Biochemist: The target is a LAGLIDADG homing endonuclease domain-containing protein from Bacillaceae: MLKSWEAAYVAGIIDGEGTISFKNIDSKGKRNPVIAITSSDLKMLVFIQSLLSGSLSSKKMMISGQPTYIYTIEIKQKETIREALSQIQQFLRADHKKEEVERVLENFSSDSNRNILRPKQPASNMFLMEKAY

The starting nanobody, numbered sequentially, is: EVQLVESGGGLVQAGGSLRLSCVASGITIDNRAMAWYRQPPGNERDWVATIFLGQTFYADSVKGRFTVSRDNAKNTLYLQMNSLEPEDTATYYCWDNKYNIWGQGTLVTVSS

Computed backbone of the complex, before any changes:
Amino acid sequence: MLKSWEAAYVAGIIDGEGTISFKNIDSKGKRNPVIAITSSDLKMLVFIQSLLSGSLSSKKMMISGQPTYIYTIEIKQKETIREALSQIQQFLRADHKKEEVERVLENFSSDSNRNILRPKQPASNMFLMEKAY
Amino acid sequence: EVQLVESGGGLVQAGGSLRLSCVASGITIDNRAMAWYRQPPGNERDWVATIFLGQTFYADSVKGRFTVSRDNAKNTLYLQMNSLEPEDTATYYCWDNKYNIWGQGTLVTVSS
């Protein structure tokens, strides 16, 4: 669970630099949301990863003849996205982001009956683990 | 086939030191993002430290006391824990960013 100030911080980053896309196609062919944040500030993205887990990557670019790294965090785990968006929703200030997040959360609500027996805790591949032993 | 195996946990007195190891198999751990997390008894898992592209990052609660490092020749990630406090008591987990996999954990108990 995010603390209120953590949720507000994440909301601010998503308002300004975050994208939500449906590029993650699962084994059933269903398109699932992905939250992506791209920045040259690795420390900021490591902080986002510490809160939401997610996958960090880098890309080397040449800017003015100098090698420069740009970084991306992607959050693809469906339950993590639902929890994060639900907690940050109230802190979003950009109208188009608010509408986009609303649509995403509504899609999760209509899909909830398909995953009736989901584990209460996140799976071992999330930042919360119960059954690693 | 990719596995992470933590070791080095145990009982230690407050003020003591401990070094955790995370041995990777099925992958080479150079340059990739890897992290240590910990789960205190009855609590959620907390981030501890991350190493990525030769840079290291720490939770405020462990800065100056803990050091994350890796030894590419041994394919091993380390967490050196100094000046241990009772609130550092937790199961410590190694995490690999690329494959999103966790080890089984190693228990650290710090007695006062």
């Amino acid at each position: 669970m995010l603390k209120s100030w953590e949720a507000a911080y994440v909301a601010g980053i998503i308002d300004g630099e975050g994208t939500i896309s449906f590029k993650n196609i699962d084994s059933k062919g269903k398109r699932n949301p992905v939250i992506a944040i791209t920045s040259s500030d690795l420390k900021m993205l490591v902080f986002i990863q510490s809160l939401l887990s997610g996958s960090l990557s880098s890309k080397k670019m040449m800017i003015s003849g100098q090698p420069t790294y740009i970084y991306t965090i992607e959050i693809k785990q469906k339950e993590t996205i639902r929890e994060a968006l639900s907690q940050i929703q109230q802190f979003l200030r950009a109208d188009h982001k608010k509408e986009e997040v609303e649509r995403v959360l509504e899609n999760f609500s209509s899909d909830s009956n398909r995953n009736i027996l989901r584990p209460k805790q996140p799976a071992s591949n999330m930042f919360l683990m119960e059954k690693a032993y | 086939e990719v596995q992470l195996v933590e070791s080095g946990g145990g009982l230690v007195q407050a003020g003591g030191s401990l070094r955790l190891s995370c041995v990777a198999s099925g992958i080479t751990i150079d340059n990739r993002a890897m992290a240590w997390y910990r789960q205190p008894p009855g609590n959620e898992r907390d981030w501890v430290a991350t190493i990525f592209l030769g840079q290291t990052f720490y939770a405020d609660s462990v800065k100056g006391r803990f050091t994350v490092s890796r030894d590419n020749a041994k394919n091993t990630l380390y967490l050196q824990m100094n000046s241990l406090e009772p609130e550092d008591t937790a199961t410590y987990y190694c995490w690999d960013n690329k494959y999103n996999i966790w080890g089984q954990g190693t228990l650290v108990t710090v007695s006062s």

Structural biologist: Every structure and binding effect here is a computed prediction, not a measurement.

Biochemist: Tell me whether F52L with N100S leaves binding better or worse than the start.

Structural biologist: Worse, as predicted. The binder's F52, in CDR2, rests against target L42, L56 and S57, while N100 in CDR3 has no steady contact. The variant cannot be placed reliably, and neither mutation can be blamed individually.

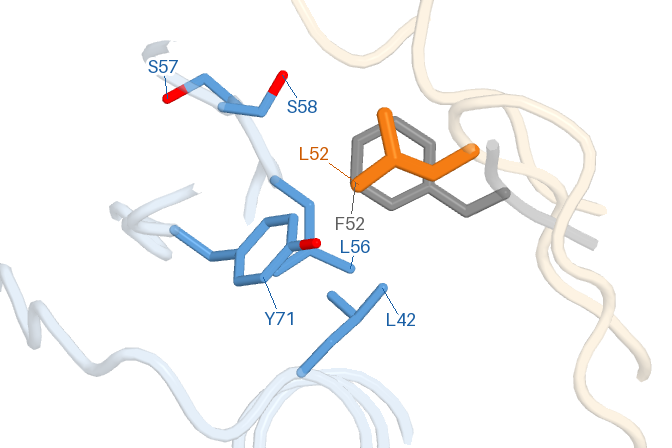
F52L near target L42, L56 and S57, with the old side chain gray, the new orange and target residues blue. Dashes in these pictures mark polar contacts in a single prediction; the text goes by what most predictions agree on, which may be fewer bonds.

Biochemist: Is it true that L53Y would leave binding unaffected?

Structural biologist: No, predicted binding drops. L53 in CDR2 touches target Y71. The new pose is uncertain, but tyrosine may be too bulky there.

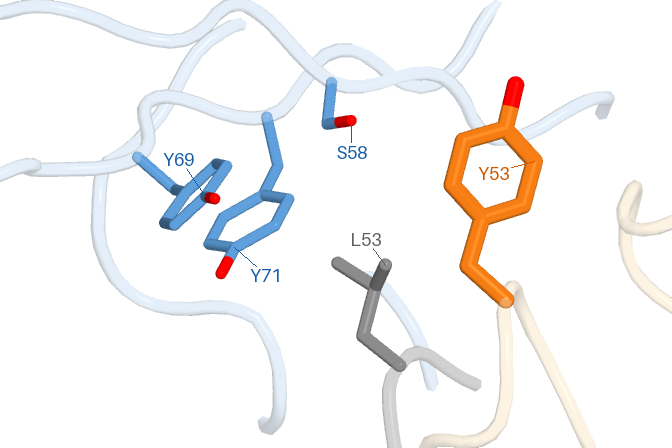
L53Y near target S58, Y69 and Y71.

Biochemist: Will the target be bound less tightly after N100T alone?

Structural biologist: Yes, less tightly in the model, with no dependable pose. N100 has no steady contact to lose, so the contacts don't explain it.

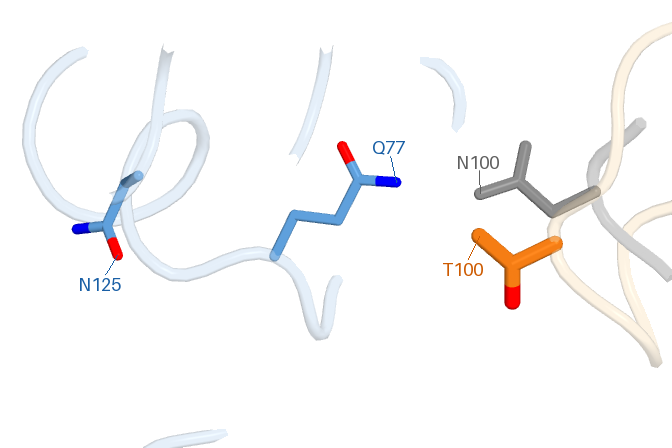
N100T with target Q77 and N125.

Biochemist: Relative to the running best, is N97S a tighter or looser binder?

Structural biologist: Looser, by prediction. N97 in CDR3 hydrogen-bonds to target Q49 and the L56 backbone, and touches S55. The variant's placement is unclear, but serine is probably too short to bridge those partners.

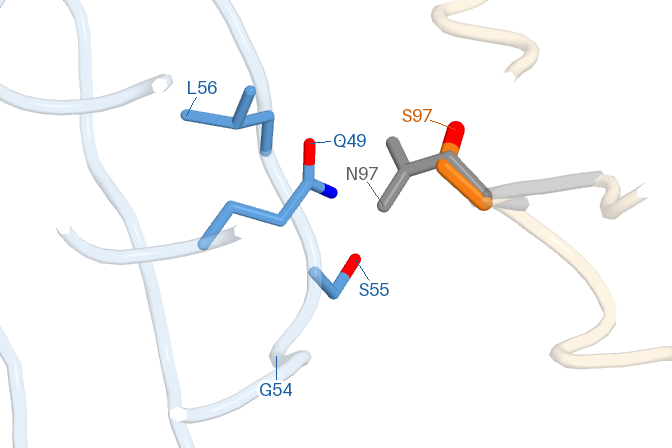
N97S, laid onto the earlier pose, near target Q49, S55 and L56.

Biochemist: Evaluate the effect of N97L on affinity.

Structural biologist: Predicted affinity falls sharply, and no reliable pose emerges. Leucine is close to asparagine in size, but its side chain cannot hydrogen-bond. Together with serine, this suggests the site needs both reach and polarity.

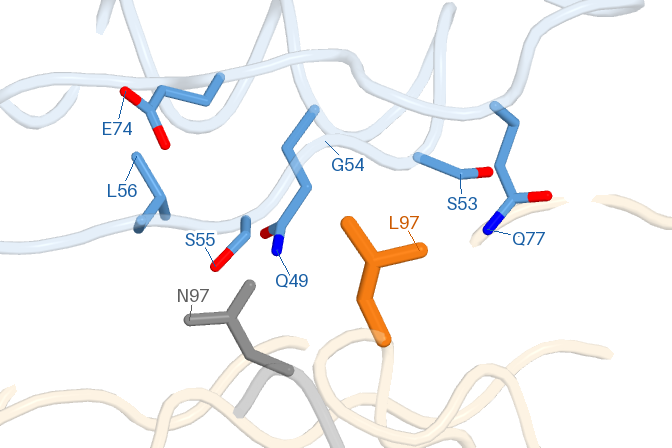
N97L near target Q49, S55 and L56.

Biochemist: Is F52P something I'd regret ordering?

Structural biologist: Probably; modelled binding gets much worse, leaving the pose unresolved. Proline removes the flat ring lying against target L42, L56 and S57, and may also distort CDR2.

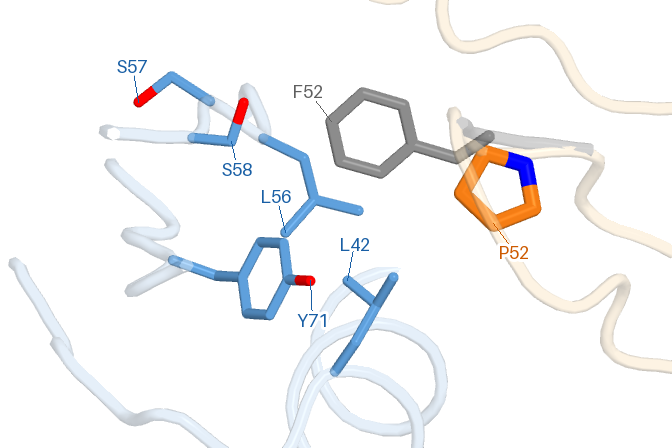
F52P, laid onto the earlier pose, near target L42, L56 and S57.

Biochemist: Tell me whether T50V with L53V binds better or worse than the running best.

Structural biologist: Far worse, in the prediction. These CDR2 residues touch target V46 and Y71, respectively. One mutation removes a hydroxyl and the other shortens a side chain, but their effects cannot be separated, and the new pose is uncertain.

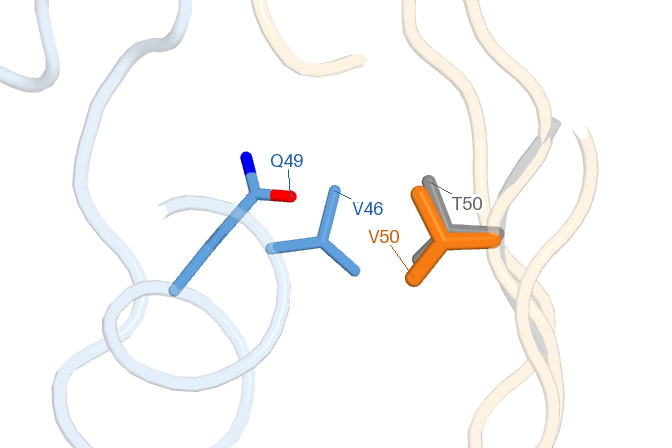
T50V, laid onto the earlier pose, near target V46 and Q49.

Biochemist: Is it true that F52L by itself would leave binding unaffected?

Structural biologist: No, computed binding drops even without N100S, again with no trustworthy pose. Leucine is still hydrophobic, so the surface around target L42 and L56 seems to favor the shape of a ring.

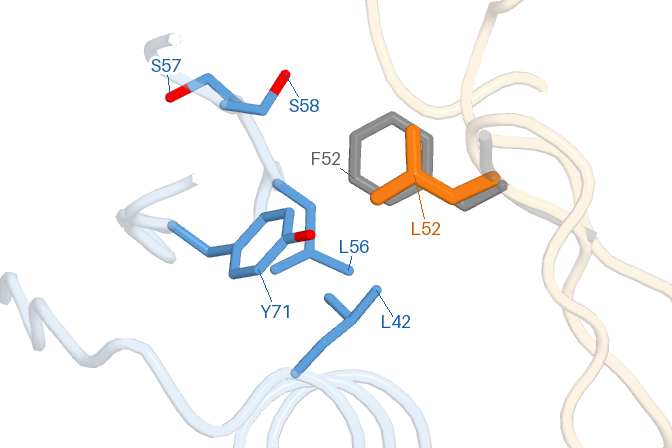
F52L near target L42, L56 and S57.

Biochemist: Will the target be bound less tightly after F52I with Q55W?

Structural biologist: Yes, much less tightly, by prediction. The binder loses its F52 ring, while Q55 in CDR2, which only grazes target L42 and Y71, becomes bulky. Either could be responsible, and the model finds no convincing arrangement.

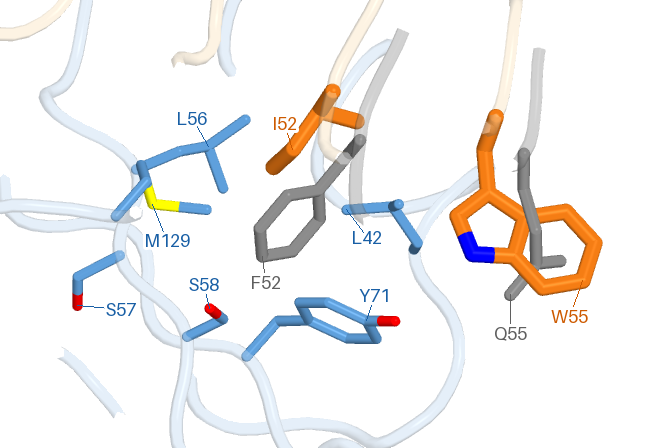
F52I and Q55W near target L42, L56 and Y71.

Biochemist: Relative to the running best, is F57I tighter or looser?

Structural biologist: Tighter, as modelled, so it becomes the running best. This CDR2 position meets target L42, K43 and V46 on a helix both before and after. The pose shifts, adding contacts from binder F52 to target S58, L53 to Y69 and Q55 to L42. The smaller side chain may let the loop settle more snugly.

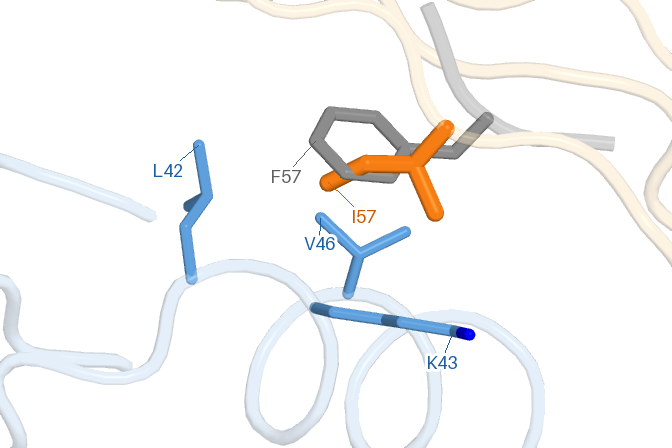
F57I against target L42, K43 and V46.

Biochemist: Evaluate the effect of adding A33F.

Structural biologist: Predicted affinity increases, and the mutation is carried forward. Alanine in CDR1 has no steady contact, whereas phenylalanine reaches target L42, L56, S57, S58 and Y71. It appears to fill unused space between helix and strands, outweighing the contact with S57 that binder F52 loses as the pose shifts.

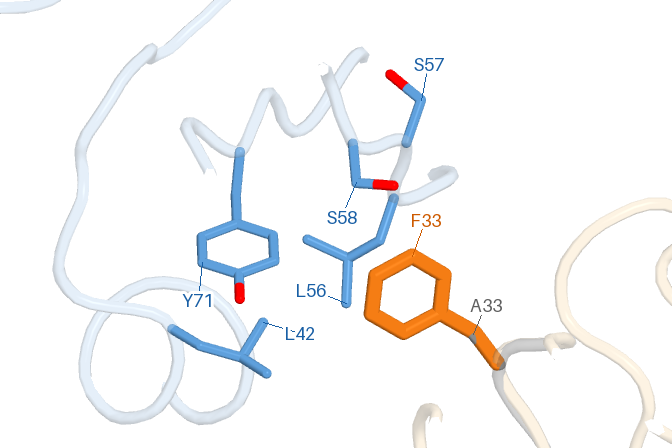
A33F near target L42, L56 and Y71, with the old binder laid onto the new pose.

Biochemist: Is L53G something I'd regret ordering?

Structural biologist: Probably; predicted binding gets much worse. L53 now leans on target Y69, and glycine keeps no steady contact. The binder shifts, separating its F33 from target S57 and its I57 from V46. Since tyrosine also fares worse, a medium-sized hydrophobic side chain seems to suit this position.

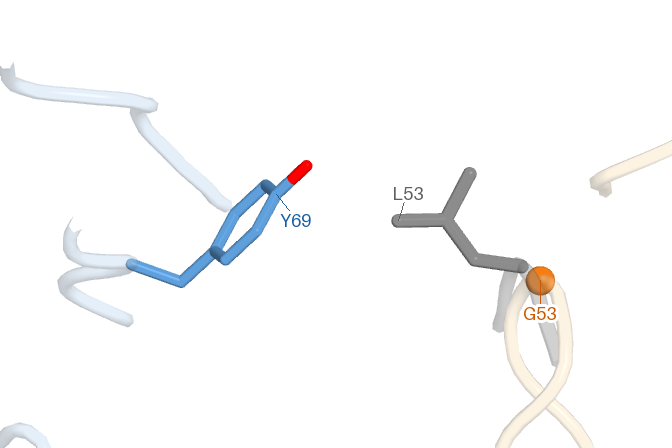
L53G beside target Y69.

Biochemist: Tell me whether I57W leaves binding better or worse than the running best.

Structural biologist: Far worse, according to the model, which cannot settle on a pose. Isoleucine beats both phenylalanine and tryptophan here, suggesting limited room against target L42, K43 and V46.

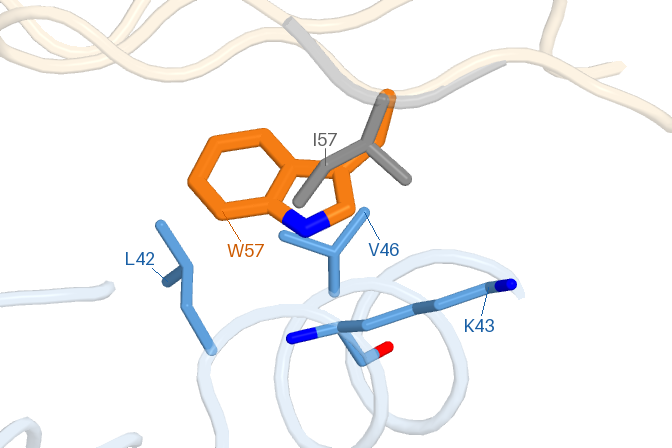
I57W, laid onto the earlier pose, near target L42, K43 and V46.

Biochemist: Is it true that F52H would leave binding unaffected?

Structural biologist: Yes, essentially unaffected in the prediction, so F52 stays. Histidine trades contacts with target L42, S58 and Y71 for a hydrogen bond to S58. The pose shifts, and binder Q55 loses a hydrogen bond to Y71. The gains and losses may cancel, with a flat ring retained.

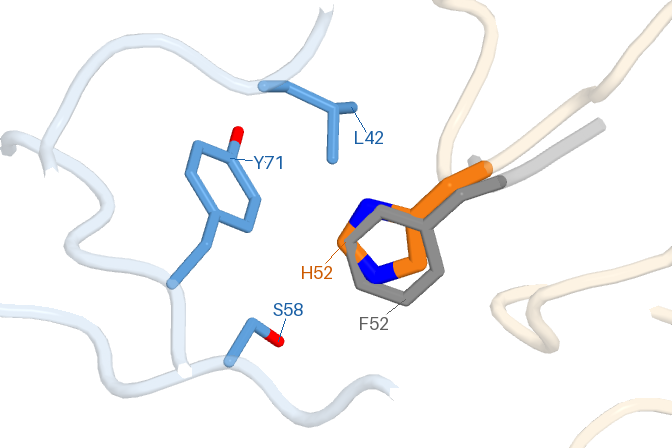
F52H near target L42, S58 and Y71.

Biochemist: Will the target be bound less tightly after G54D with K98S?

Structural biologist: No, more tightly, as computed, and both join the running best. Neither position, in CDR2 and CDR3 respectively, has steady target contact before or after, although the pose shifts. Loop shape or the more negative charge might matter, but the contacts don't explain the gain, and neither mutation can be credited alone.

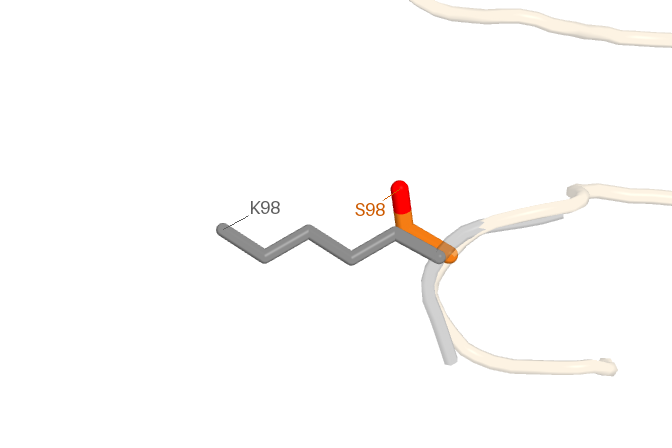
K98S, with no target residue close enough to be drawn.

Biochemist: Relative to the running best, is W95Q tighter or looser?

Structural biologist: Much looser, by prediction. W95 in CDR3 lies against target Q49, and glutamine makes no steady contact. Although Q49 is polar, it seems to benefit from a broad ring to rest on.

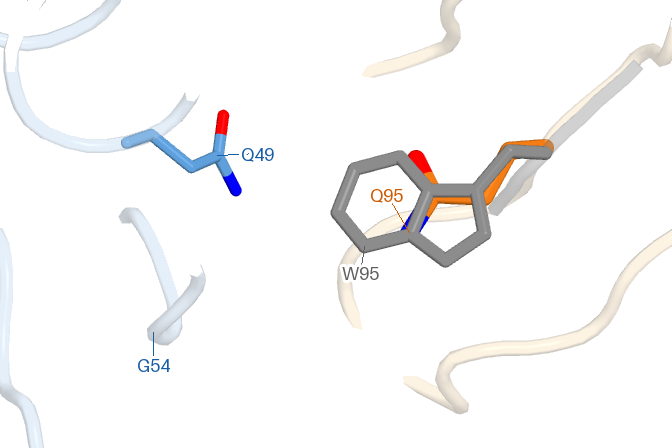
W95Q near target Q49 and G54.

Biochemist: Evaluate the effect of F52M on affinity.

Structural biologist: Predicted affinity decreases steeply. Methionine keeps contact with target L42, S58 and Y71, and exchanges Y69 for S57. But the pose shifts, and binder F33 loses L42, S58 and Y71. A rigid ring at 52 may help keep F33 seated.

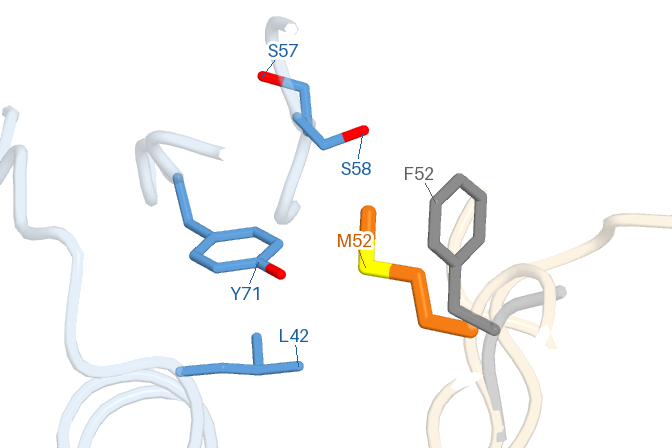
F52M near target L42, S58 and Y71, with the old binder laid onto the new pose.

Biochemist: Which design is best overall?

Structural biologist: The one combining A33F, G54D, F57I and K98S. It is predicted to bind far better than the start, with a confidently modelled interface: EVQLVESGGGLVQAGGSLRLSCVASGITIDNRFMAWYRQPPGNERDWVATIFLDQTIYADSVKGRFTVSRDNAKNTLYLQMNSLEPEDTATYYCWDNSYNIWGQGTLVTVSS

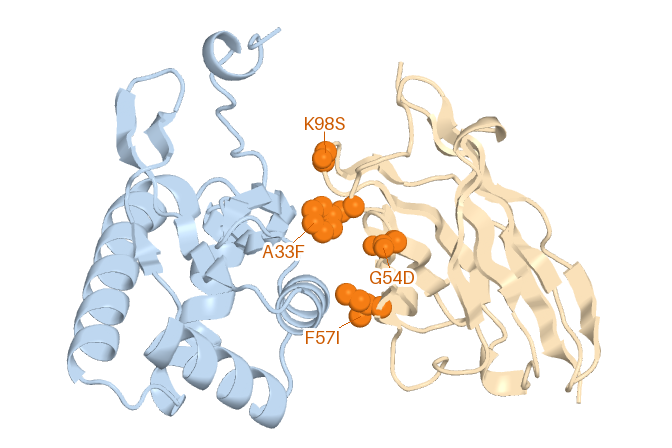
The final complex, with the target pale blue, the binder pale orange and the changed side chains as orange spheres.

Biochemist: What does this target want from a binder?

Structural biologist: The predictions favor two flat rings, binder F33 and F52, covering target L42, S58 and Y71; histidine does about as well at 52. They favor medium-sized hydrophobic side chains nearby, L53 against target Y69 and I57 against L42, K43 and V46. Around target Q49, they favor the broad ring of W95 and the amide of N97, which also hydrogen-bonds to the L56 backbone.

The binder's framework W47 touches target V46 and S50, T50 touches V46, and Q55 hydrogen-bonds to Y71, though none is varied alone. D54 and S98 are favored as a pair, for unclear reasons.

The predictions argue against nonaromatic residues at 52, glycine or tyrosine at 53, bulky rings at 57, glutamine at 95, serine or leucine at 97, and threonine at 100.